# An antibody Fv against a large polyvalent protein associated domain

A tryptophan sits in one of the target's loops at the binding site, which also takes in helix and strand. The target is a large polyvalent protein associated domain-containing protein, or possibly one domain of it. All structures and binding effects here come from computation, not measurement.

Target: MAQAIITKFVNPTATRNPRVKATGWNGSLTITWRDDLGVYGNHRAAAEELIKKFNARAGVEFEIVAGGELPDQSGYAFIVA

Starting Fv: VH: QVQLQQSGTELKKPGASVKISCKATGYTITDYSMEWIKQRPGHGLEWIGEISLRHNYINYNENFKGKATFTANTSSNTVYMQLSSLTSEDSAVYYCARYLFLGGLDYWGQGTLVTVSA VL: DIVMTQSQKFMSTSVGDRVSVTCKASQNVYNVVAWYQEKPGQSPKTLIYSATTRASGVPDRFTGSASGTDFTLTITNVQSEDLAEYFCQQAFYSPATFGGGTKLEIK

The two are predicted to dock like this:
Amino acid sequence: MAQAIITKFVNPTATRNPRVKATGWNGSLTITWRDDLGVYGNHRAAAEELIKKFNARAGVEFEIVAGGELPDQSGYAFIVA
Amino acid sequence: QVQLQQSGTELKKPGASVKISCKATGYTITDYSMEWIKQRPGHGLEWIGEISLRHNYINYNENFKGKATFTANTSSNTVYMQLSSLTSEDSAVYYCARYLFLGGLDYWGQGTLVTVSA
Amino acid sequence: DIVMTQSQKFMSTSVGDRVSVTCKASQNVYNVVAWYQEKPGQSPKTLIYSATTRASGVPDRFTGSASGTDFTLTITNVQSEDLAEYFCQQAFYSPATFGGGTKLEIK
Repeated sequence: MAQAIITKFVNPTATRNPRVKATGWNGSLTITWRDDLGVYGNHRAAAEELIKKFNARAGVEFEIVAGGELPDQSGYAFIVA
Repeated sequence: QVQLQQSGTELKKPGASVKISCKATGYTITDYSMEWIKQRPGHGLEWIGEISLRHNYINYNENFKGKATFTANTSSNTVYMQLSSLTSEDSAVYYCARYLFLGGLDYWGQGTLVTVSA
Repeated sequence: DIVMTQSQKFMSTSVGDRVSVTCKASQNVYNVVAWYQEKPGQSPKTLIYSATTRASGVPDRFTGSASGTDFTLTITNVQSEDLAEYFCQQAFYSPATFGGGTKLEIK
């Protein structure tokens, strides 16, 4: 059964740099925006970090198999199997 | 139906500034990022940077920090790029282009020729 | 910065032929690669994004493919209007970087 991870941009504030929040079936995390990655690259990096966390916990090797921008363009959805 | 219309040719002297406009029709500039590209004969295409009004976010190529400044006017649906302290190295065609959500540019402006000469 | 290498600067072909334009990335760019067509006197037009997806309105004779860091734009049944310069671009890393271009001449 495939699972989904949703990533969303977290806007900068006066005191905080831009970030990306990845949310999945058993947790979430936020990474600081990397200026050496493009938009998709940042969203993928956040999803990959969350997958790494899940894989370590479960002793499996999930990977991204598909993805796309959310309909409201607020972020990305990644399909993980 | 998406169109990006840029301002016309600019003739400038060294040390001056220029402000290039990119007016969007067929979509709202707050929904997509806008990117700027420099094209010089023999030097190919260079990515200058991007502006996202949706995310209140601007990212400049390190090579253009201090040279290029992006602004926008949402009421006119227009994005601007200002180039400061012009030199002959800034003589080029400059394009605005809309960021495609899966890692490319889907619509390009017609280009703005900037010529810097003494 | 990521280097995108288009080793062929010029190619010549005939109407009806099949031609392939290649582009190599200096490291993994996760298929975040686009192909652009710049016809003489016109601004660039997007043909392919995400390495293999045709942009809206692009004829199916244009096909993108990928193998690792090697990317290919294939044009089948070449038409006279395909006279253009073709550029690849990666956008996984910032700054986004372009290949040096391949000029296609039609006999």

H: and L: mark the binder's heavy and light chains, and unprefixed residues are the target's. Numbering is sequential along each chain. The incumbent is the best design so far.

## Trial 1: H:F101I and L:F92E

H:F101, in CDR-H3, rests against E69. L:F92, in CDR-L3, lies against L37, Y40, G41 and R44, with a backbone hydrogen bond to G38. The predicted effect on binding is a large reduction. The variant cannot be placed reliably, perhaps because glutamate suits a largely nonpolar patch poorly, though either mutation could be responsible.

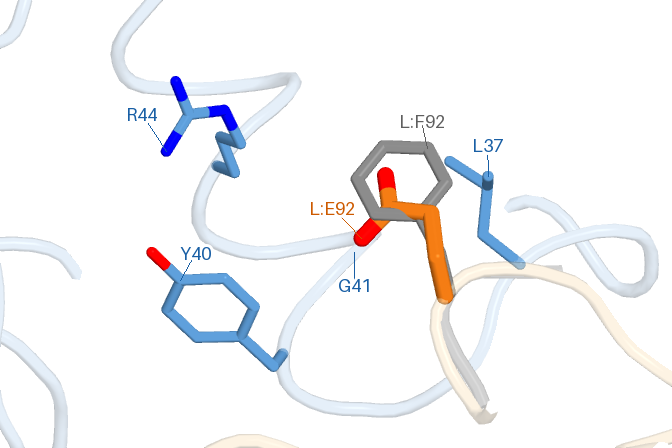
L:F92E beside L37, Y40, G41 and R44, with the old side chain gray, the new one orange and target residues blue. Dashes in these pictures mark polar contacts in a single prediction; a bond that most other predictions lack is treated as absent in the text.

## Trial 2: H:R54H and L:S94D

H:R54, in CDR-H2, hydrogen-bonds to the backbone of D72 and Q73. L:S94 touches D36 and L37, bonding backbone to backbone with D36. What follows for modeled binding is severe impairment. No clear pose emerges. Histidine may lack arginine's reach, and aspartate may be repelled by D35 and D36.

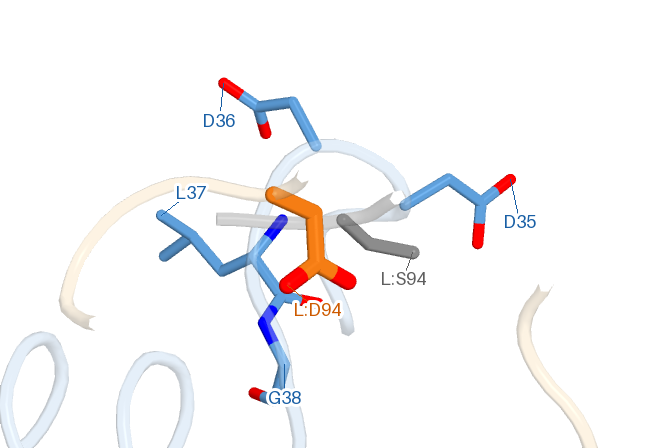
L:S94D with D35, D36, L37 and G38.

## Trial 3: H:R54Y and H:N59Y

H:R54 again gives up its place at D72 and Q73, while H:N59 only grazes D35. When the pair is modeled, the complex is strongly destabilized. Its geometry is uncertain, but tyrosine plausibly cannot replace arginine's array of hydrogen-bond donors.

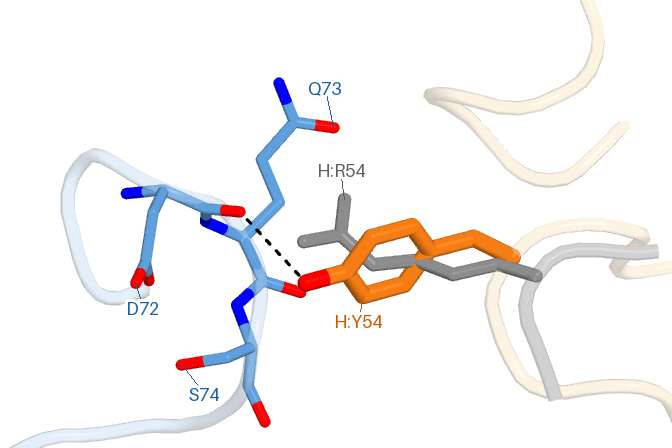
H:R54Y with D72, Q73 and S74.

## Trial 4: H:N56G and L:Y30E

H:N56 brushes P12, and L:Y30, in CDR-L1, leans on R44. The variant is predicted to perform worse than the incumbent. It has no dependable pose. Glutamate's opposite charge may not make up for a ring against R44, or glycine may loosen CDR-H2.

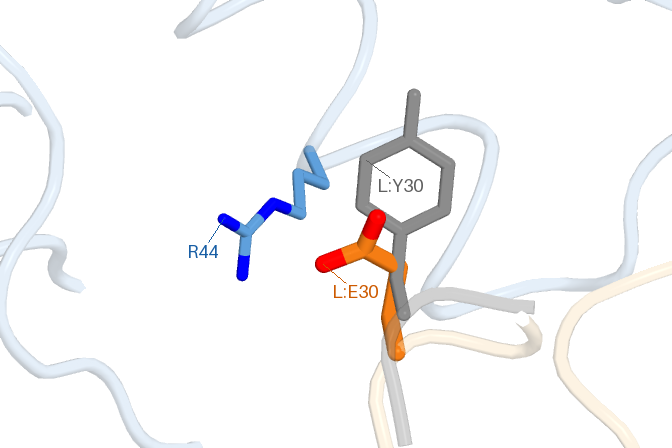
L:Y30E with R44.

## Trial 5: H:H55R and H:Y99E

H:H55 contacts F9, and H:Y99 contacts V39. The binder bearing both mutations is expected to stick better and becomes the incumbent.

H:R55 reaches W33 as well as F9, while H:E99 only skims V39. H:Y57 gains a hydrogen bond to D35, and H:N59 gains one to its backbone. H:Y57 leaves F9, and H:Y32 eases off Q73. Arginine's flat, charged end suits aromatic neighbors and may help reseat CDR-H2, but neither mutation is tested alone.

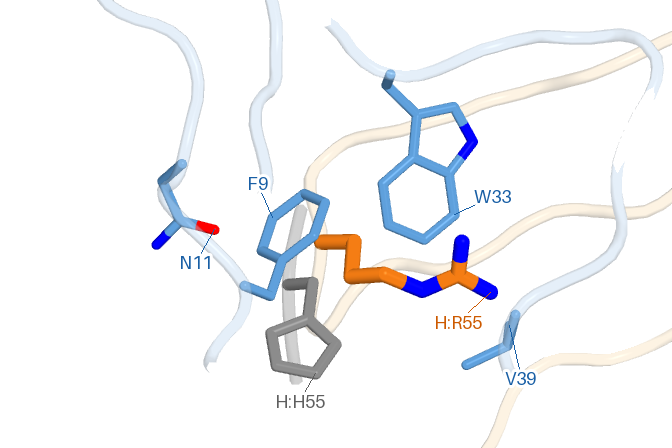
H:H55R with F9, N11, W33 and V39.

## Trial 6: H:R55K and L:F92Y

H:R55 spans F9 and W33, and L:F92 covers the patch from L37 to R44. The computed effect on binding is a reduction. Lysine keeps F9 but trades W33 for V39, and tyrosine loses Y40. Side-chain shape seems to matter even when charge or ring is preserved.

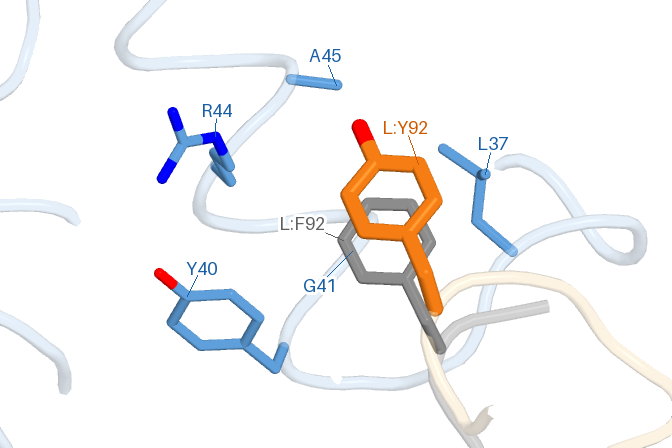
L:F92Y with L37, Y40, G41, R44 and A45.

## Trial 7: H:R55H and L:Y30N

These replace the arginine on F9 and W33 and the tyrosine on R44. Predicted binding is heavily impaired. The pose is unresolved. Histidine missed W33 in the starting design, and asparagine probably offers R44 too little surface.

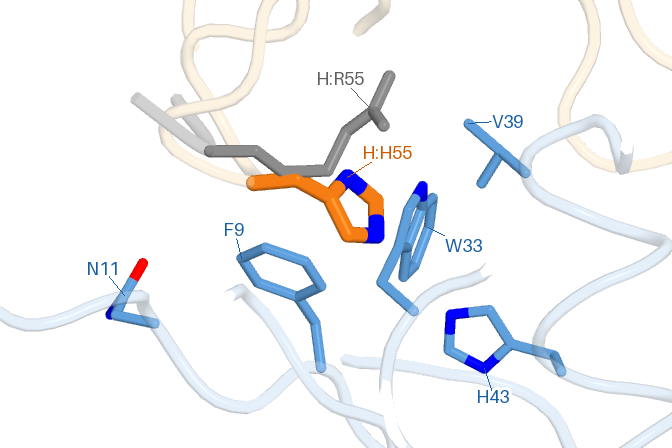
H:R55H with F9, N11, W33, V39 and H43.

## Trial 8: H:N56R and L:A91S

H:N56 has only a glancing contact with P12, as does L:A91 with G38. In the model the complex is stabilized, and both mutations carry forward. H:R56 now settles against P12, while L:S91 stays marginal. Arginine's longer chain may add useful surface, though serine could also contribute.

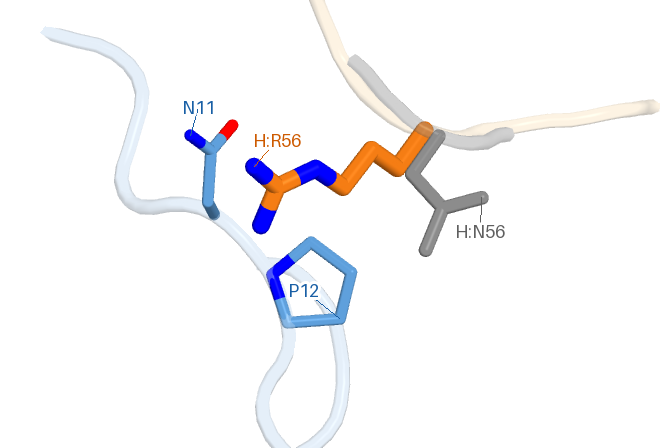
H:N56R with N11 and P12.

## Trial 9: H:Y57L and L:F92L

H:Y57 lies against W33 and hydrogen-bonds to it and D35. L:F92 still covers L37, Y40, G41 and R44. The variant is predicted to perform far worse than the incumbent. No trustworthy pose results. Leucine lacks tyrosine's hydroxyl and either ring's flat face, so greasiness alone seems insufficient.

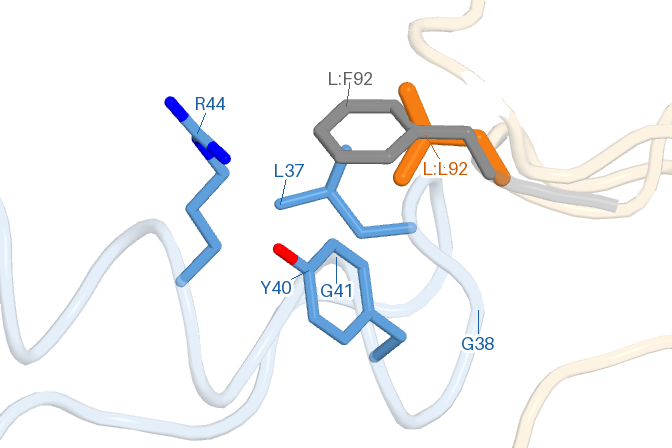
L:F92L laid onto the earlier design's pose, with L37, G38, Y40, G41 and R44.

## Trial 10: H:R55I and H:N59I

H:R55 contacts F9 and W33, and H:N59 hydrogen-bonds to the D35 backbone. This binder is expected to stick far less well. Its placement is unclear, but isoleucine likely lacks both arginine's reach and asparagine's ability to bond through its side chain.

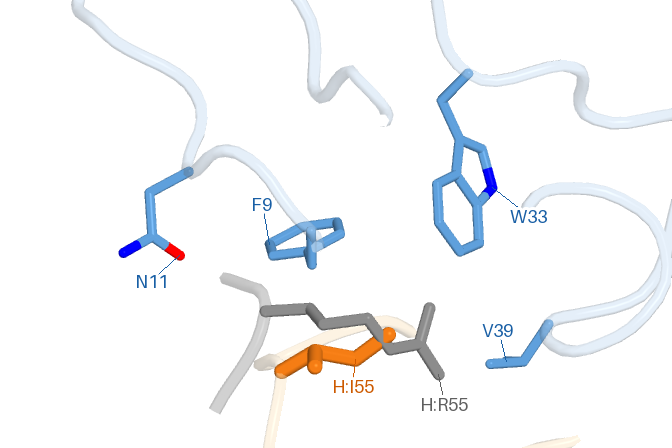
H:R55I with F9, N11, W33 and V39.

## Trial 11: H:Y57W and H:F101L

H:Y57 bonds to W33 and D35. H:F101 by now nestles among V39, E69, Q73, G75 and Y76, and its backbone hydrogen-bonds to Y76. The predicted effect is a steep reduction in binding. The model settles on no firm arrangement. Tryptophan lacks the hydroxyl, and leucine may underfill the space phenylalanine occupies.

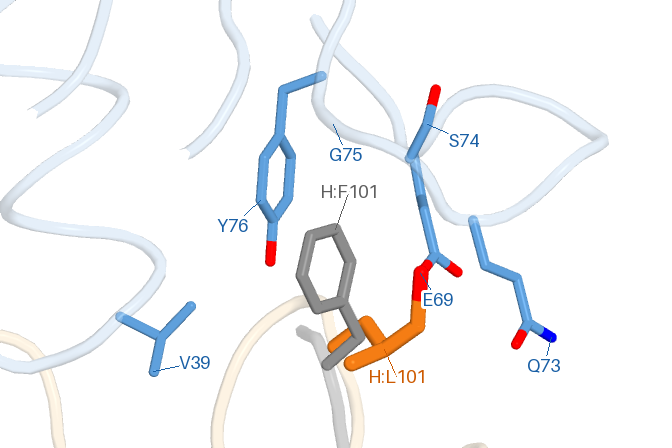
H:F101L with V39, E69, Q73, S74, G75 and Y76.

## Trial 12: H:R55F and H:E99Y

H:R55 rests on F9 and W33, while H:E99, here returned to tyrosine, hardly meets V39. What follows in the model is badly impaired binding. There is no reliable pose to inspect. An uncharged ring may be a poor substitute for arginine, or losing the glutamate may matter.

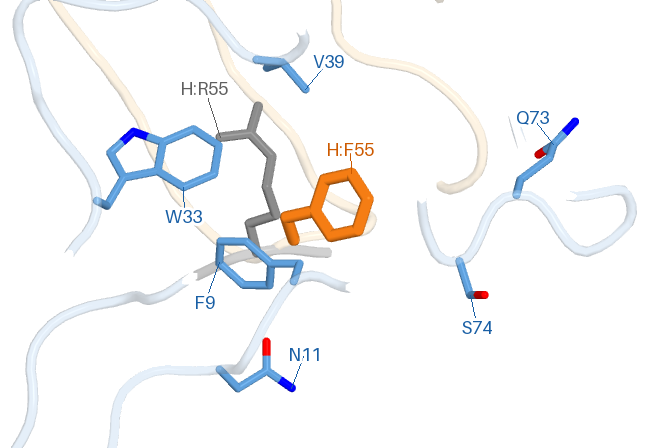
H:R55F with F9, N11, W33, V39, Q73 and S74.

## Trial 13: H:F101S and L:Y93F

H:F101 fills the space from V39 to Y76, and L:Y93 touches L37. The modeled complex is greatly destabilized.

L:F93 keeps L37, but H:S101 retains only E69 and the backbone bond to Y76. H:R54 gains a salt bridge to E69 and a hydrogen bond to Q73. H:R55 moves from F9 and W33 to V39, and H:Y57 loses D35. Removing the ring may let the heavy chain shift, at a cost the new bonds do not repay.

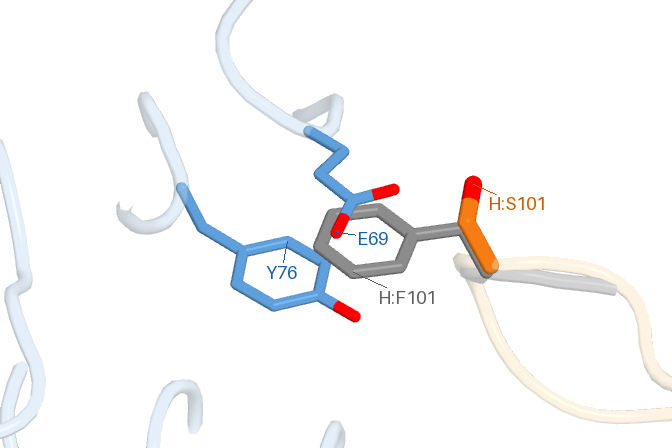
H:F101S with E69 and Y76, the old binder laid onto the new pose.

## Trial 14: L:Y30A and L:Y93F

L:Y30 lies along R44, and L:Y93 along L37. The variant is computed to perform far below the incumbent. Its pose is indeterminate. Losing the ring on R44 is a plausible cause, but L:Y93F appears in both this setback and the last, so it may not be harmless.

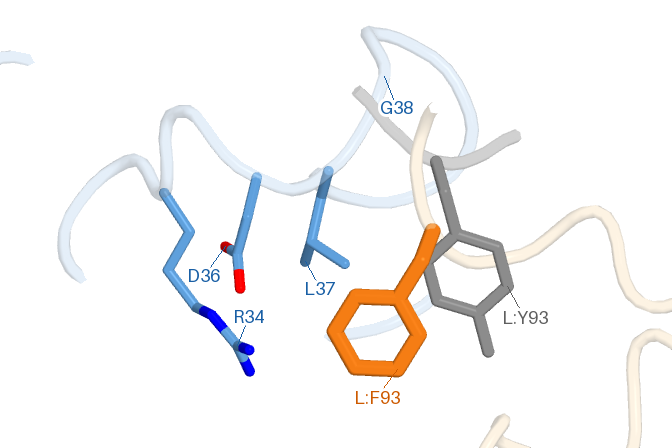
L:Y93F with R34, D36, L37 and G38.

## Trial 15: H:Y32H and L:A55H

H:Y32, in CDR-H1, just grazes Q73, and L:A55, in CDR-L2, makes no lasting target contact. The binder is predicted to stick better, and both mutations are kept. The histidines engage the target no more than their predecessors, so the contacts do not explain the gain.

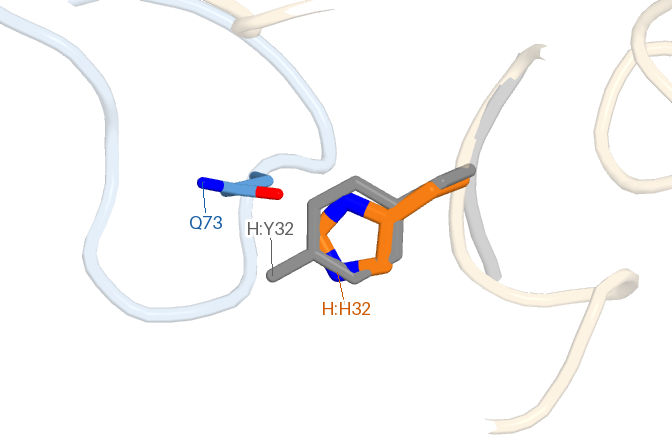
H:Y32H with Q73.

## What the target wants

The best design comes from trial 15 and carries H:Y32H, H:H55R, H:N56R, H:Y99E, L:A55H and L:A91S. It is predicted to bind far better than the start, with a confidently modeled interface.

Final Fv: VH: QVQLQQSGTELKKPGASVKISCKATGYTITDHSMEWIKQRPGHGLEWIGEISLRRRYINYNENFKGKATFTANTSSNTVYMQLSSLTSEDSAVYYCARELFLGGLDYWGQGTLVTVSA VL: DIVMTQSQKFMSTSVGDRVSVTCKASQNVYNVVAWYQEKPGQSPKTLIYSATTRHSGVPDRFTGSASGTDFTLTITNVQSEDLAEYFCQQSFYSPATFGGGTKLEIK

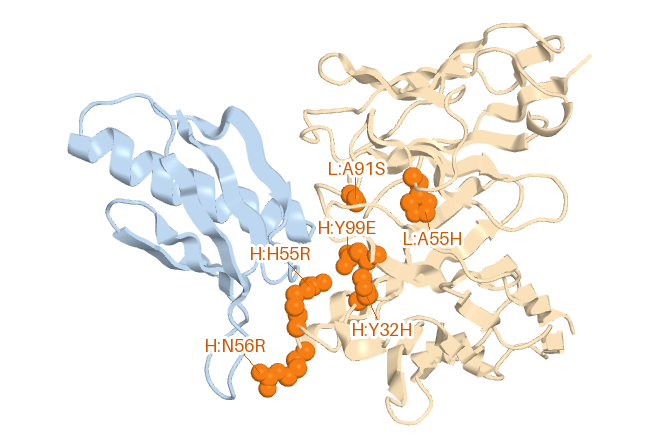
The final complex, target pale blue and binder pale orange, with side chains that differ from the start as orange spheres.

In CDR-H2, the predictions favor long, charged side chains: H:R54 for the D72 and Q73 backbone, H:R55 across F9 and W33, and H:R56, which ends up against N11. Beside them, H:Y57 and H:N59 supply hydrogen bonds around W33 and D35.

Elsewhere they favor rings: H:F101 between V39 and Y76, L:F92 on the L37 to R44 patch, L:Y30 on R44 and L:Y93 on L37. Nonpolar H:L102 adds contact with E69 and Y76, as L:V32 does with Y40, while small, neutral L:S94 bonds to the backbone of D35 and D36.

The predictions argue against shrinking those rings, replacing H:R54 or H:R55, or putting acids at L:30, L:92 or L:94. Even conservative swaps feature in losing variants. Because every trial pairs mutations, each single-position preference remains an inference.